Scientist: The target is a pyridoxamine 5'-phosphate oxidase N-terminal domain-containing protein from the Terrabacteria group. Its site spans strands, helices and loops, and the binder is a 68-residue minibinder.

Target sequence: MTLATGQVTPLADNHRQNPHQEMTTMLDPDVRRVLDGTPIAHLASVLPDGAPHSVPVWIGTHGDHVVILTGPGSRKARNLRRDPRVALSLTPADNPFQPVILRGRIVEWLEGDAAWEIVDRISTKYIGGPYSREEQRVVALIEPDRQSVG

Starting binder: SEEERKEAEIAALAAEVRVLYAEVEARGGKRARRVMPEVFHIMIEVNDMPDLDEKIKLAERALRVDKR

Folding the sequences together gives this model.
Amino acid sequence: MTLATGQVTPLADNHRQNPHQEMTTMLDPDVRRVLDGTPIAHLASVLPDGAPHSVPVWIGTHGDHVVILTGPGSRKARNLRRDPRVALSLTPADNPFQPVILRGRIVEWLEGDAAWEIVDRISTKYIGGPYSREEQRVVALIEPDRQSVG
Amino acid sequence: SEEERKEAEIAALAAEVRVLYAEVEARGGKRARRVMPEVFHIMIEVNDMPDLDEKIKLAERALRVDKR
């Protein structure tokens, strides 16, 4: 299924003389709103043989990066450490007819206190409280290079 | 084999999680709004984890979410 030019979303901007919108890494305000809610988010990564892998994730923002948390031994983490290319498909909690589509790449992995601050922020929006410390979690920072709202 | 035993244990835990999830969903309310997304998240992590010992640990955590 091919989305139109759907990885680039026009920004609402009263100062609009922004011919390089699709080259910017800034998050569109509508995209940010969805990411900062509790969307159903699916993350695509590349398997060692080049095939696609797709799984749901909890998701959020940190600055202009999209962030996910995961166990460091998960399939997605192994895939993304080898090949940082990522695609995301999000269904907003309050508007399933306007999916958010993102493409980008991992630019940083966080561990320790910096990661857990982000993990707890994501957890709090999804479940109202901090994340369990029973297993190790890491955070991937994703720099977007395409974004759209359907 | 040990691998087969662990896979069977994971399947049994997942079945228990599904029963718990359905029971929580049927009760509804404020508790369901916390428990269901937490259980869902843990189980998607289980499904994306290759290591069988880690899958067991995660699935066991899912069963404990409603006990808090």

Colleague: The binder meets that site with its second and third helices and the loop between them. All the structures and binding effects here are computed rather than measured, so they may be mistaken. Each variant is made from the best design so far, the template, and compared with it.

Scientist: Binder E38 rests against target I127. What is the expected affinity change for E38→N?

Colleague: A large decrease. No reliable bound arrangement emerges, so there are no new contacts to read. Losing length, charge or both may be responsible.

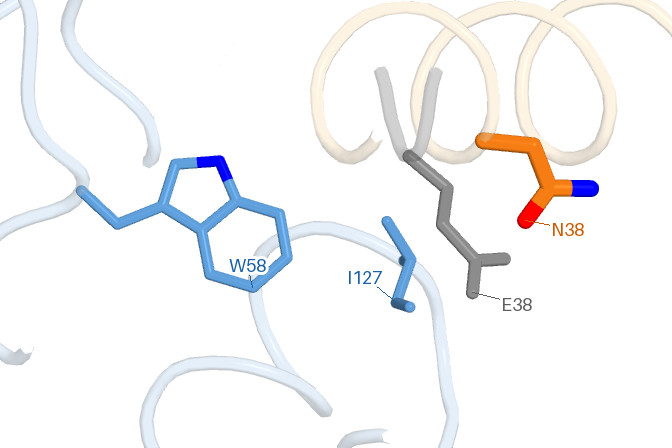
E38→N, with the old side chain gray, the new one orange, and target W58 and I127 blue. The close-ups each come from a single predicted structure, whose polar contacts are dashed; some don't hold up in repeat predictions, and the text doesn't count them.

Scientist: Binder D48 touches target V55, hydrogen-bonds to H53 and the R75 and K76 backbones, and forms a salt bridge with K76. Would you expect D48→F to loosen the hold?

Colleague: Yes, it is predicted to loosen greatly, leaving no convincing pose. A bulky, uncharged ring probably cannot replace aspartate in that polar network.

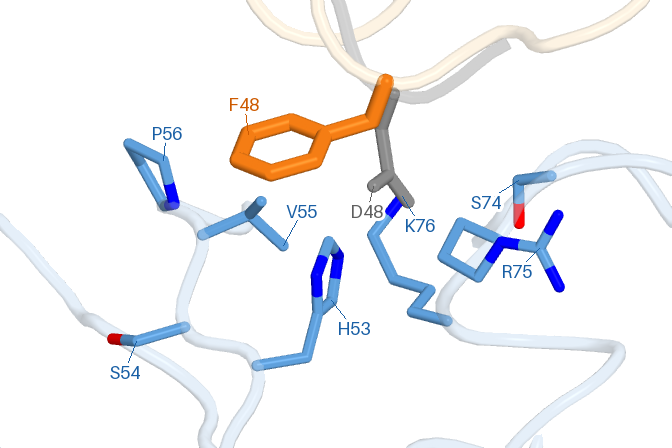
D48→F overlaid on the template's pose, near target H53, V55, R75 and K76.

Scientist: Is D48→E, which keeps the charge at the same spot, likely to be harmful?

Colleague: Yes, the prediction is weaker binding. Glutamate keeps the hydrogen bonds and salt bridge, but binder P50 leaves target S74, while binder F40 meets target P56. The extra methylene may shift how the binder sits.

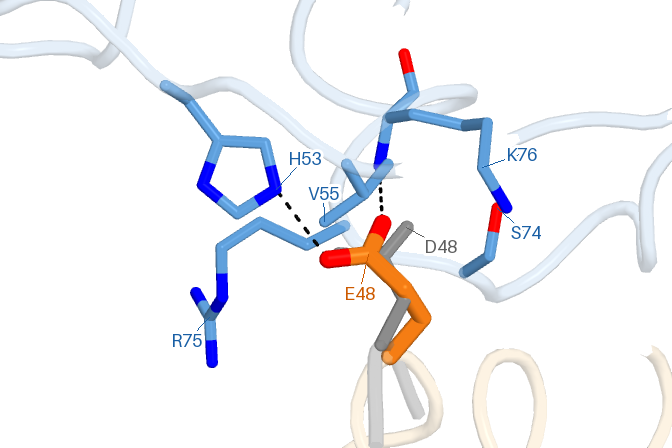
D48→E with target H53, V55, S74, R75 and K76.

Scientist: Binder M49, in the loop, lies against target G73 and S74. Could you check whether M49→D gives the target a stronger partner?

Colleague: Yes, a stronger predicted partner, and it becomes the template. D49 only grazes those residues, but binder F40 gains target I40, and binder E54 pairs with target R137. An acid may suit this stretch, which adjoins target R75 and K76.

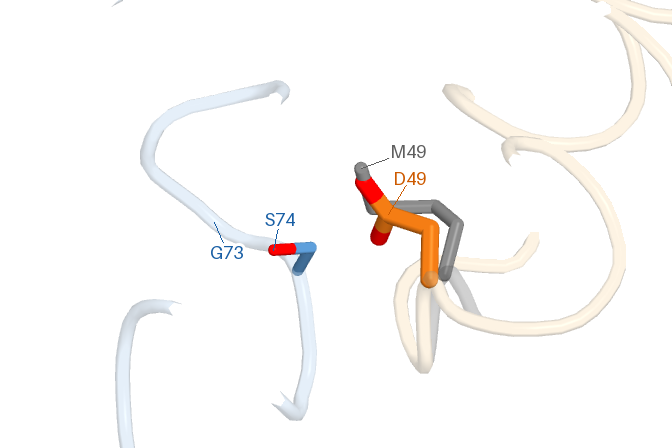
M49→D with target G73 and S74.

Scientist: Binder R34, F40, I44 and L58 touch target I127, I40, P56 and E135, respectively. Should R34→M + F40→Y + I44→M + L58→F be avoided?

Colleague: Not necessarily; it is modelled as neutral, and the template stays. Y40 and M44 keep their partners, M34 just brushes I127, and F58 adds target R137, whose salt bridge to binder E54 disappears. Gains and losses may cancel.

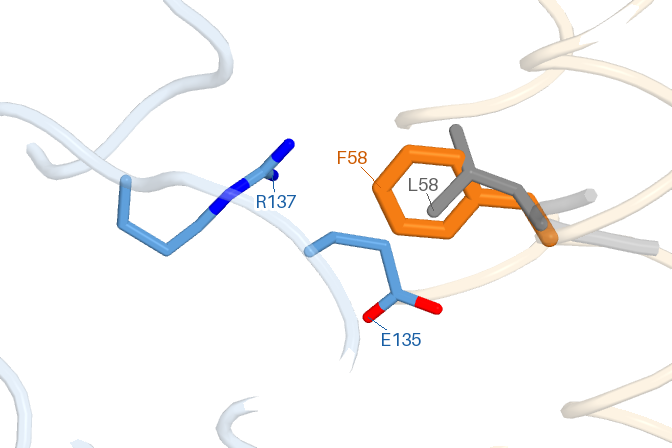
L58→F with target E135 and R137.

Scientist: Does R34→Y, replacing the arginine against target I127, bind less well than the template?

Colleague: Yes, less well in the prediction. Y34 reaches target I127 and G128, but binder P37, F40 and D48 lose packing against target I127, I40 and K76, respectively. In this setting, fitting the ring may displace other contacts.

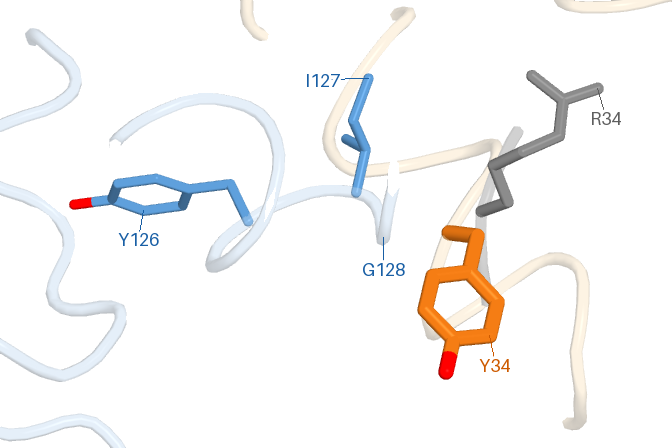
R34→Y with target Y126, I127 and G128.

Scientist: Binder E45 hydrogen-bonds to the target's G71 backbone and pairs with K76 and R137. Binder F40 and I44 touch target I40 and P56, and D49 grazes target G73 and S74. What affinity change is expected for F40→V + I44→L + E45→K + D49→V?

Colleague: A large decrease, with no dependable complex. Lysine facing two positive residues is a plausible cause, though no substitution is isolated.

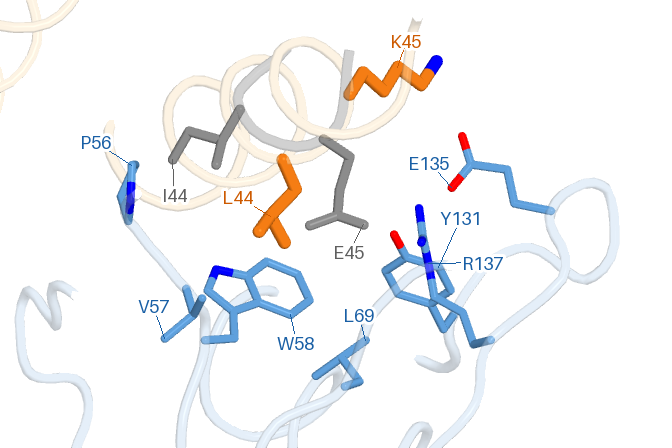
E45→K + I44→L, with target residues including P56, W58, Y131 and R137.

Scientist: Binder V46 has no lasting contact with the target. Would you expect V46→A to loosen the hold?

Colleague: No, the computed hold tightens, and this is the new template. A46 makes no lasting contact either, though binder D49 now settles against target S74. Alanine favors helices and may help the second helix sit well.

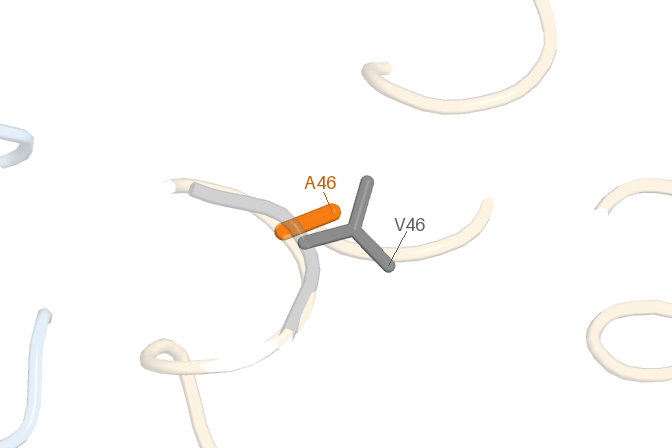
V46→A, with no target residue close enough to draw.

Scientist: Binder V35 also lacks a steady target partner. Is V35→I likely to be harmful?

Colleague: Yes, it is predicted to weaken binding. I35 gains no partner, while binder P37 and E45 lose packing against target I127 and T70. The added bulk may act indirectly, by nudging the helix.

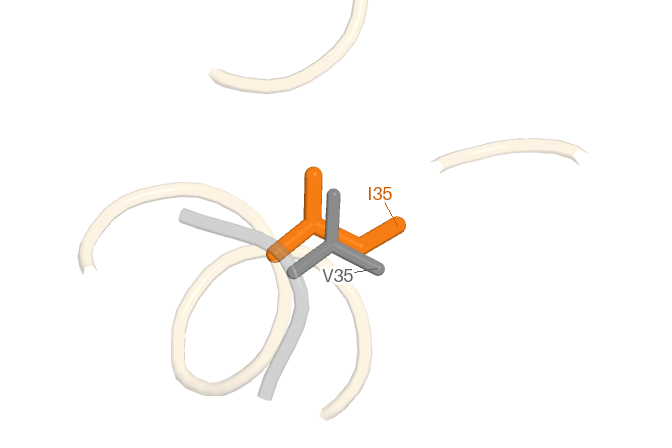
V35→I, with no target residue near enough to show.

Scientist: Binder F40 touches target I40, and E45 engages target T70, G71, K76 and R137. Binder K57 bonds to the target's E134 backbone, while R61 lies along target S132 and E134 and pairs with E135. Could you check whether F40→W + E45→S + K57→M + R61→Q makes a stronger partner?

Colleague: No, a far weaker one is predicted, with no settled pose. Removing three charged side chains probably strips away too many polar links, but their shares cannot be separated.

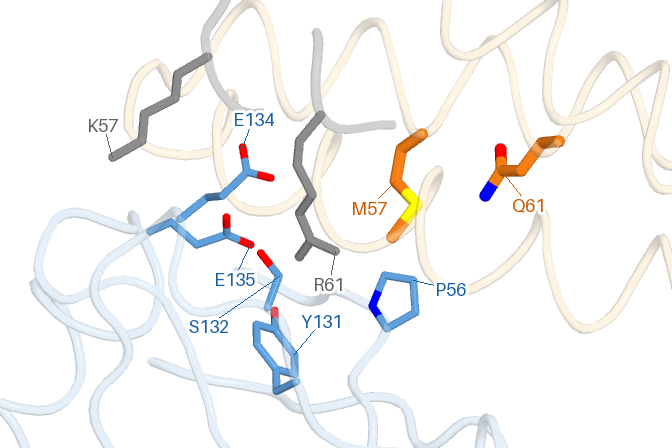
R61→Q + K57→M overlaid on the template's pose, near target S132, E134 and E135.

Scientist: Binder I44 sits on target P56. Should I44→A be avoided?

Colleague: Not necessarily; predicted binding is about the same, so the template stays. A44 scarcely reaches P56. Target S74 trades binder D49 and P50 for D48, and D49 gains a salt bridge to target R75 and a backbone hydrogen bond to R78. These may offset the lost packing.

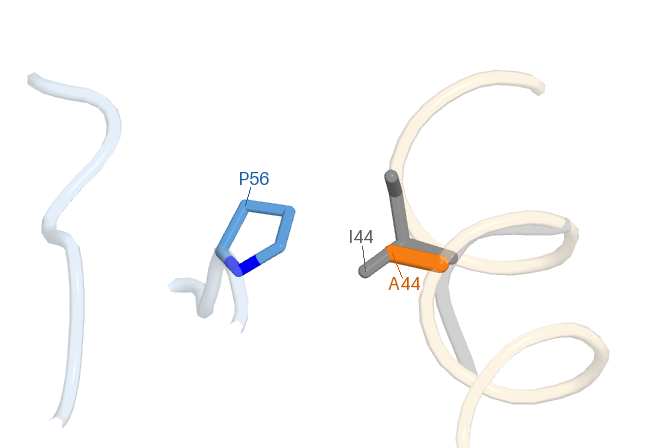
I44→A with target P56.

Scientist: Binder E45 hydrogen-bonds to target T70 and G71 and forms salt bridges with K76 and R137. Does E45→Q bind less well?

Colleague: Yes, far less well, as modelled. Only the G71 backbone bond survives, and binder R34 and F40 lose target I127 and I40. Glutamine is nearly the same size, which points to the negative charge as what matters.

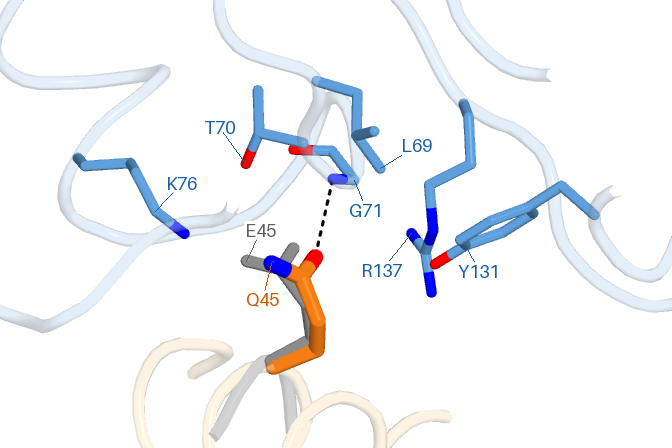
E45→Q, with target residues including T70, G71, K76 and R137.

Scientist: Back to binder E38, against target I127. What is the expected affinity change for E38→M?

Colleague: A decrease. M38 touches target W58 and Y131 as well as I127, but binder E45 loses its salt bridge to target R137, and binder R61 leaves target S132. Extra local packing apparently fails to cover the losses.

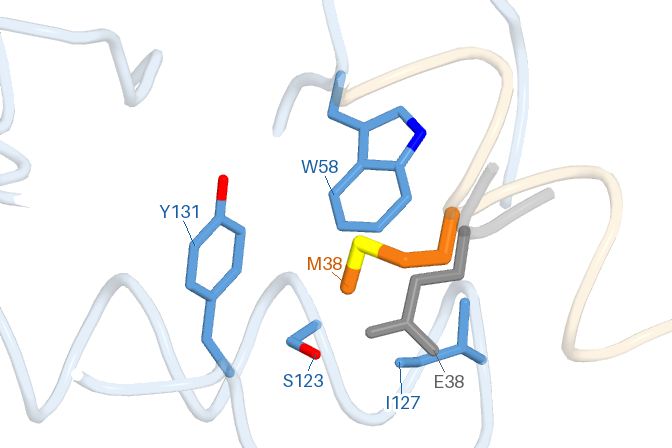
E38→M with target W58, S123, I127 and Y131.

Scientist: Binder H41 nestles against target W58, L69 and Y131, hydrogen-bonding to the last. Binder F40 touches target I40, while E45 and D48 hold their polar network around target K76. Would you expect F40→I + H41→I + E45→T + D48→Q to loosen the hold?

Colleague: Yes, severely, and no trustworthy pose is predicted. Losing the charge at binder position 45 might be enough, so this says little about each of the other substitutions.

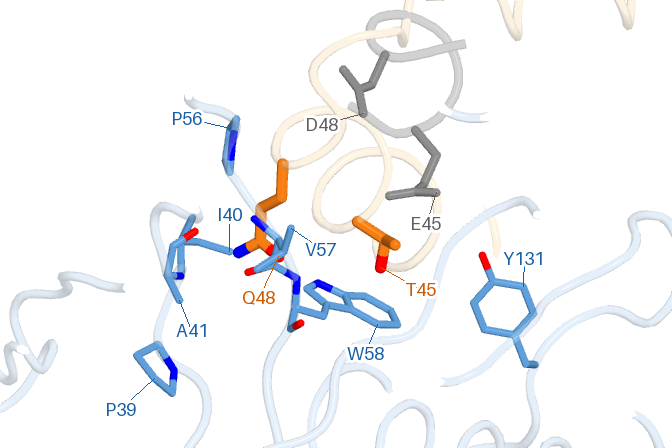
D48→Q + E45→T overlaid on the template's pose, near target I40, P56, W58 and Y131.

Scientist: Is E38→D, shortening the acid beside target I127, likely to be harmful?

Colleague: Yes, very harmful in the prediction. D38 still touches I127, and binder R61 loses packing against target E134, which hardly explains so large a drop. Since asparagine also fares very badly and methionine less so, length seems important here.

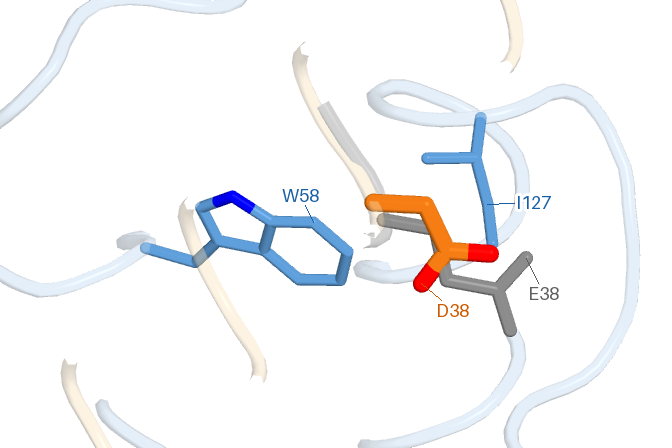
E38→D with target W58 and I127.

Scientist: Could you check whether I44→S, at the contact with target P56, gives a stronger partner?

Colleague: No, an equivalent one is predicted, and the template stays. S44 touches P56 and hydrogen-bonds to its backbone, while binder R34 and P37 lose target I127 and binder F40 loses target I40. A large hydrophobic side chain seems dispensable here.

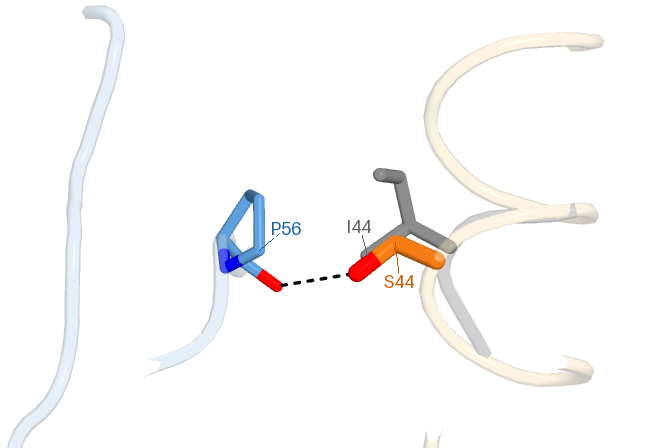
I44→S with target P56.

Scientist: Binder R34 and P37 both touch target I127, I44 touches target P56, and binder K55 has no steady partner. Should R34→Y + P37→A + I44→A + K55→Q be avoided?

Colleague: No, it boosts predicted binding and becomes the template. Y34 spreads over target Y126, I127 and G128. A37 skims target W58, Y126 and I127, A44 skims P56, and Q55 has no steady partner. Binder P50 gains target R75, while D49 loses target S74. R34→Y alone hurts an earlier template, so removing the proline may let the ring settle, but no variant isolates that.

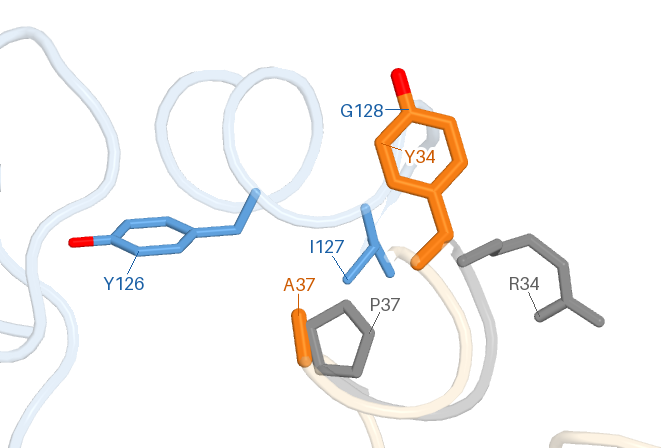
R34→Y + P37→A with target Y126, I127 and G128.

Scientist: Binder H41 meets target W58, L69 and Y131, and A44 skims target P56. Binder E45 engages target T70, G71, K76 and R137, and L58 touches target E135. Does H41→L + A44→V + E45→W + L58→R bind less well?

Colleague: Yes, far less well by prediction, and its placement is uncertain. Tryptophan cannot make the glutamate's salt bridges, nor leucine the histidine's hydrogen bond, and either loss could contribute.

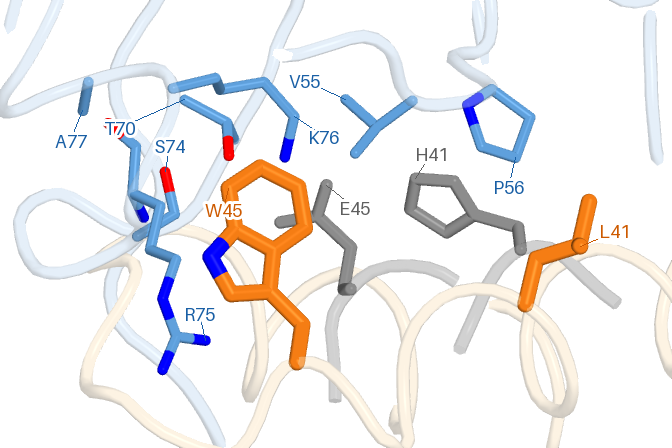
E45→W + H41→L overlaid on the template's pose, near target P56, T70 and K76.

Scientist: Which design is best overall?

Colleague: The one carrying R34→Y + P37→A + I44→A + V46→A + M49→D + K55→Q. It is predicted to bind far better than the start, with a confidently modelled interface.

Final sequence: SEEERKEAEIAALAAEVRVLYAEVEARGGKRARYVMAEVFHIMAEANDDPDLDEQIKLAERALRVDKR

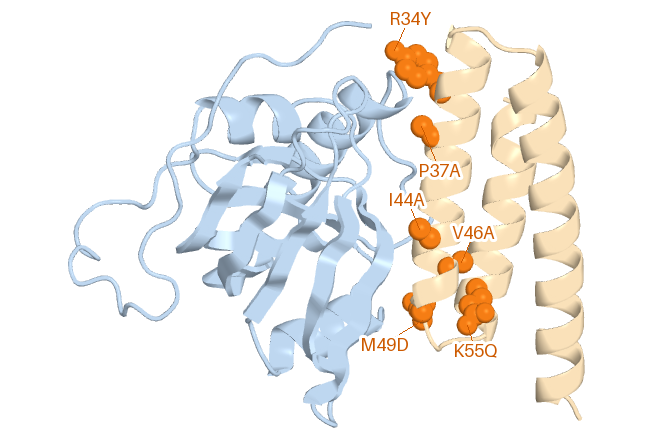
The whole final complex, with the target pale blue, the binder pale orange, and side chains that differ from the start as orange spheres.

Scientist: So what does this target want from a binder?

Colleague: The predictions favor two acids facing its positive patch: glutamate at binder position 45, reaching target K76 and R137, and aspartate at 48, linking target H53, R75 and K76. They also favor glutamate at 38, against target I127. Binder H41 fits against target W58, L69 and Y131, and binder K57, R61 and R64 engage the acidic loop at target E134 and E135, though none of these is tested alone.

Around that core, they favor aspartate at binder position 49, alanine at 46, and tyrosine at 34 when accompanied by A37, A44 and Q55. Position 44 tolerates small side chains. The things to avoid are removing the charge at 45, enlarging 48, shortening 38 or swapping it for methionine, and putting isoleucine at 35. Even a conservative substitution can be costly in these predictions, and extra contacts at one position do not ensure a better interface.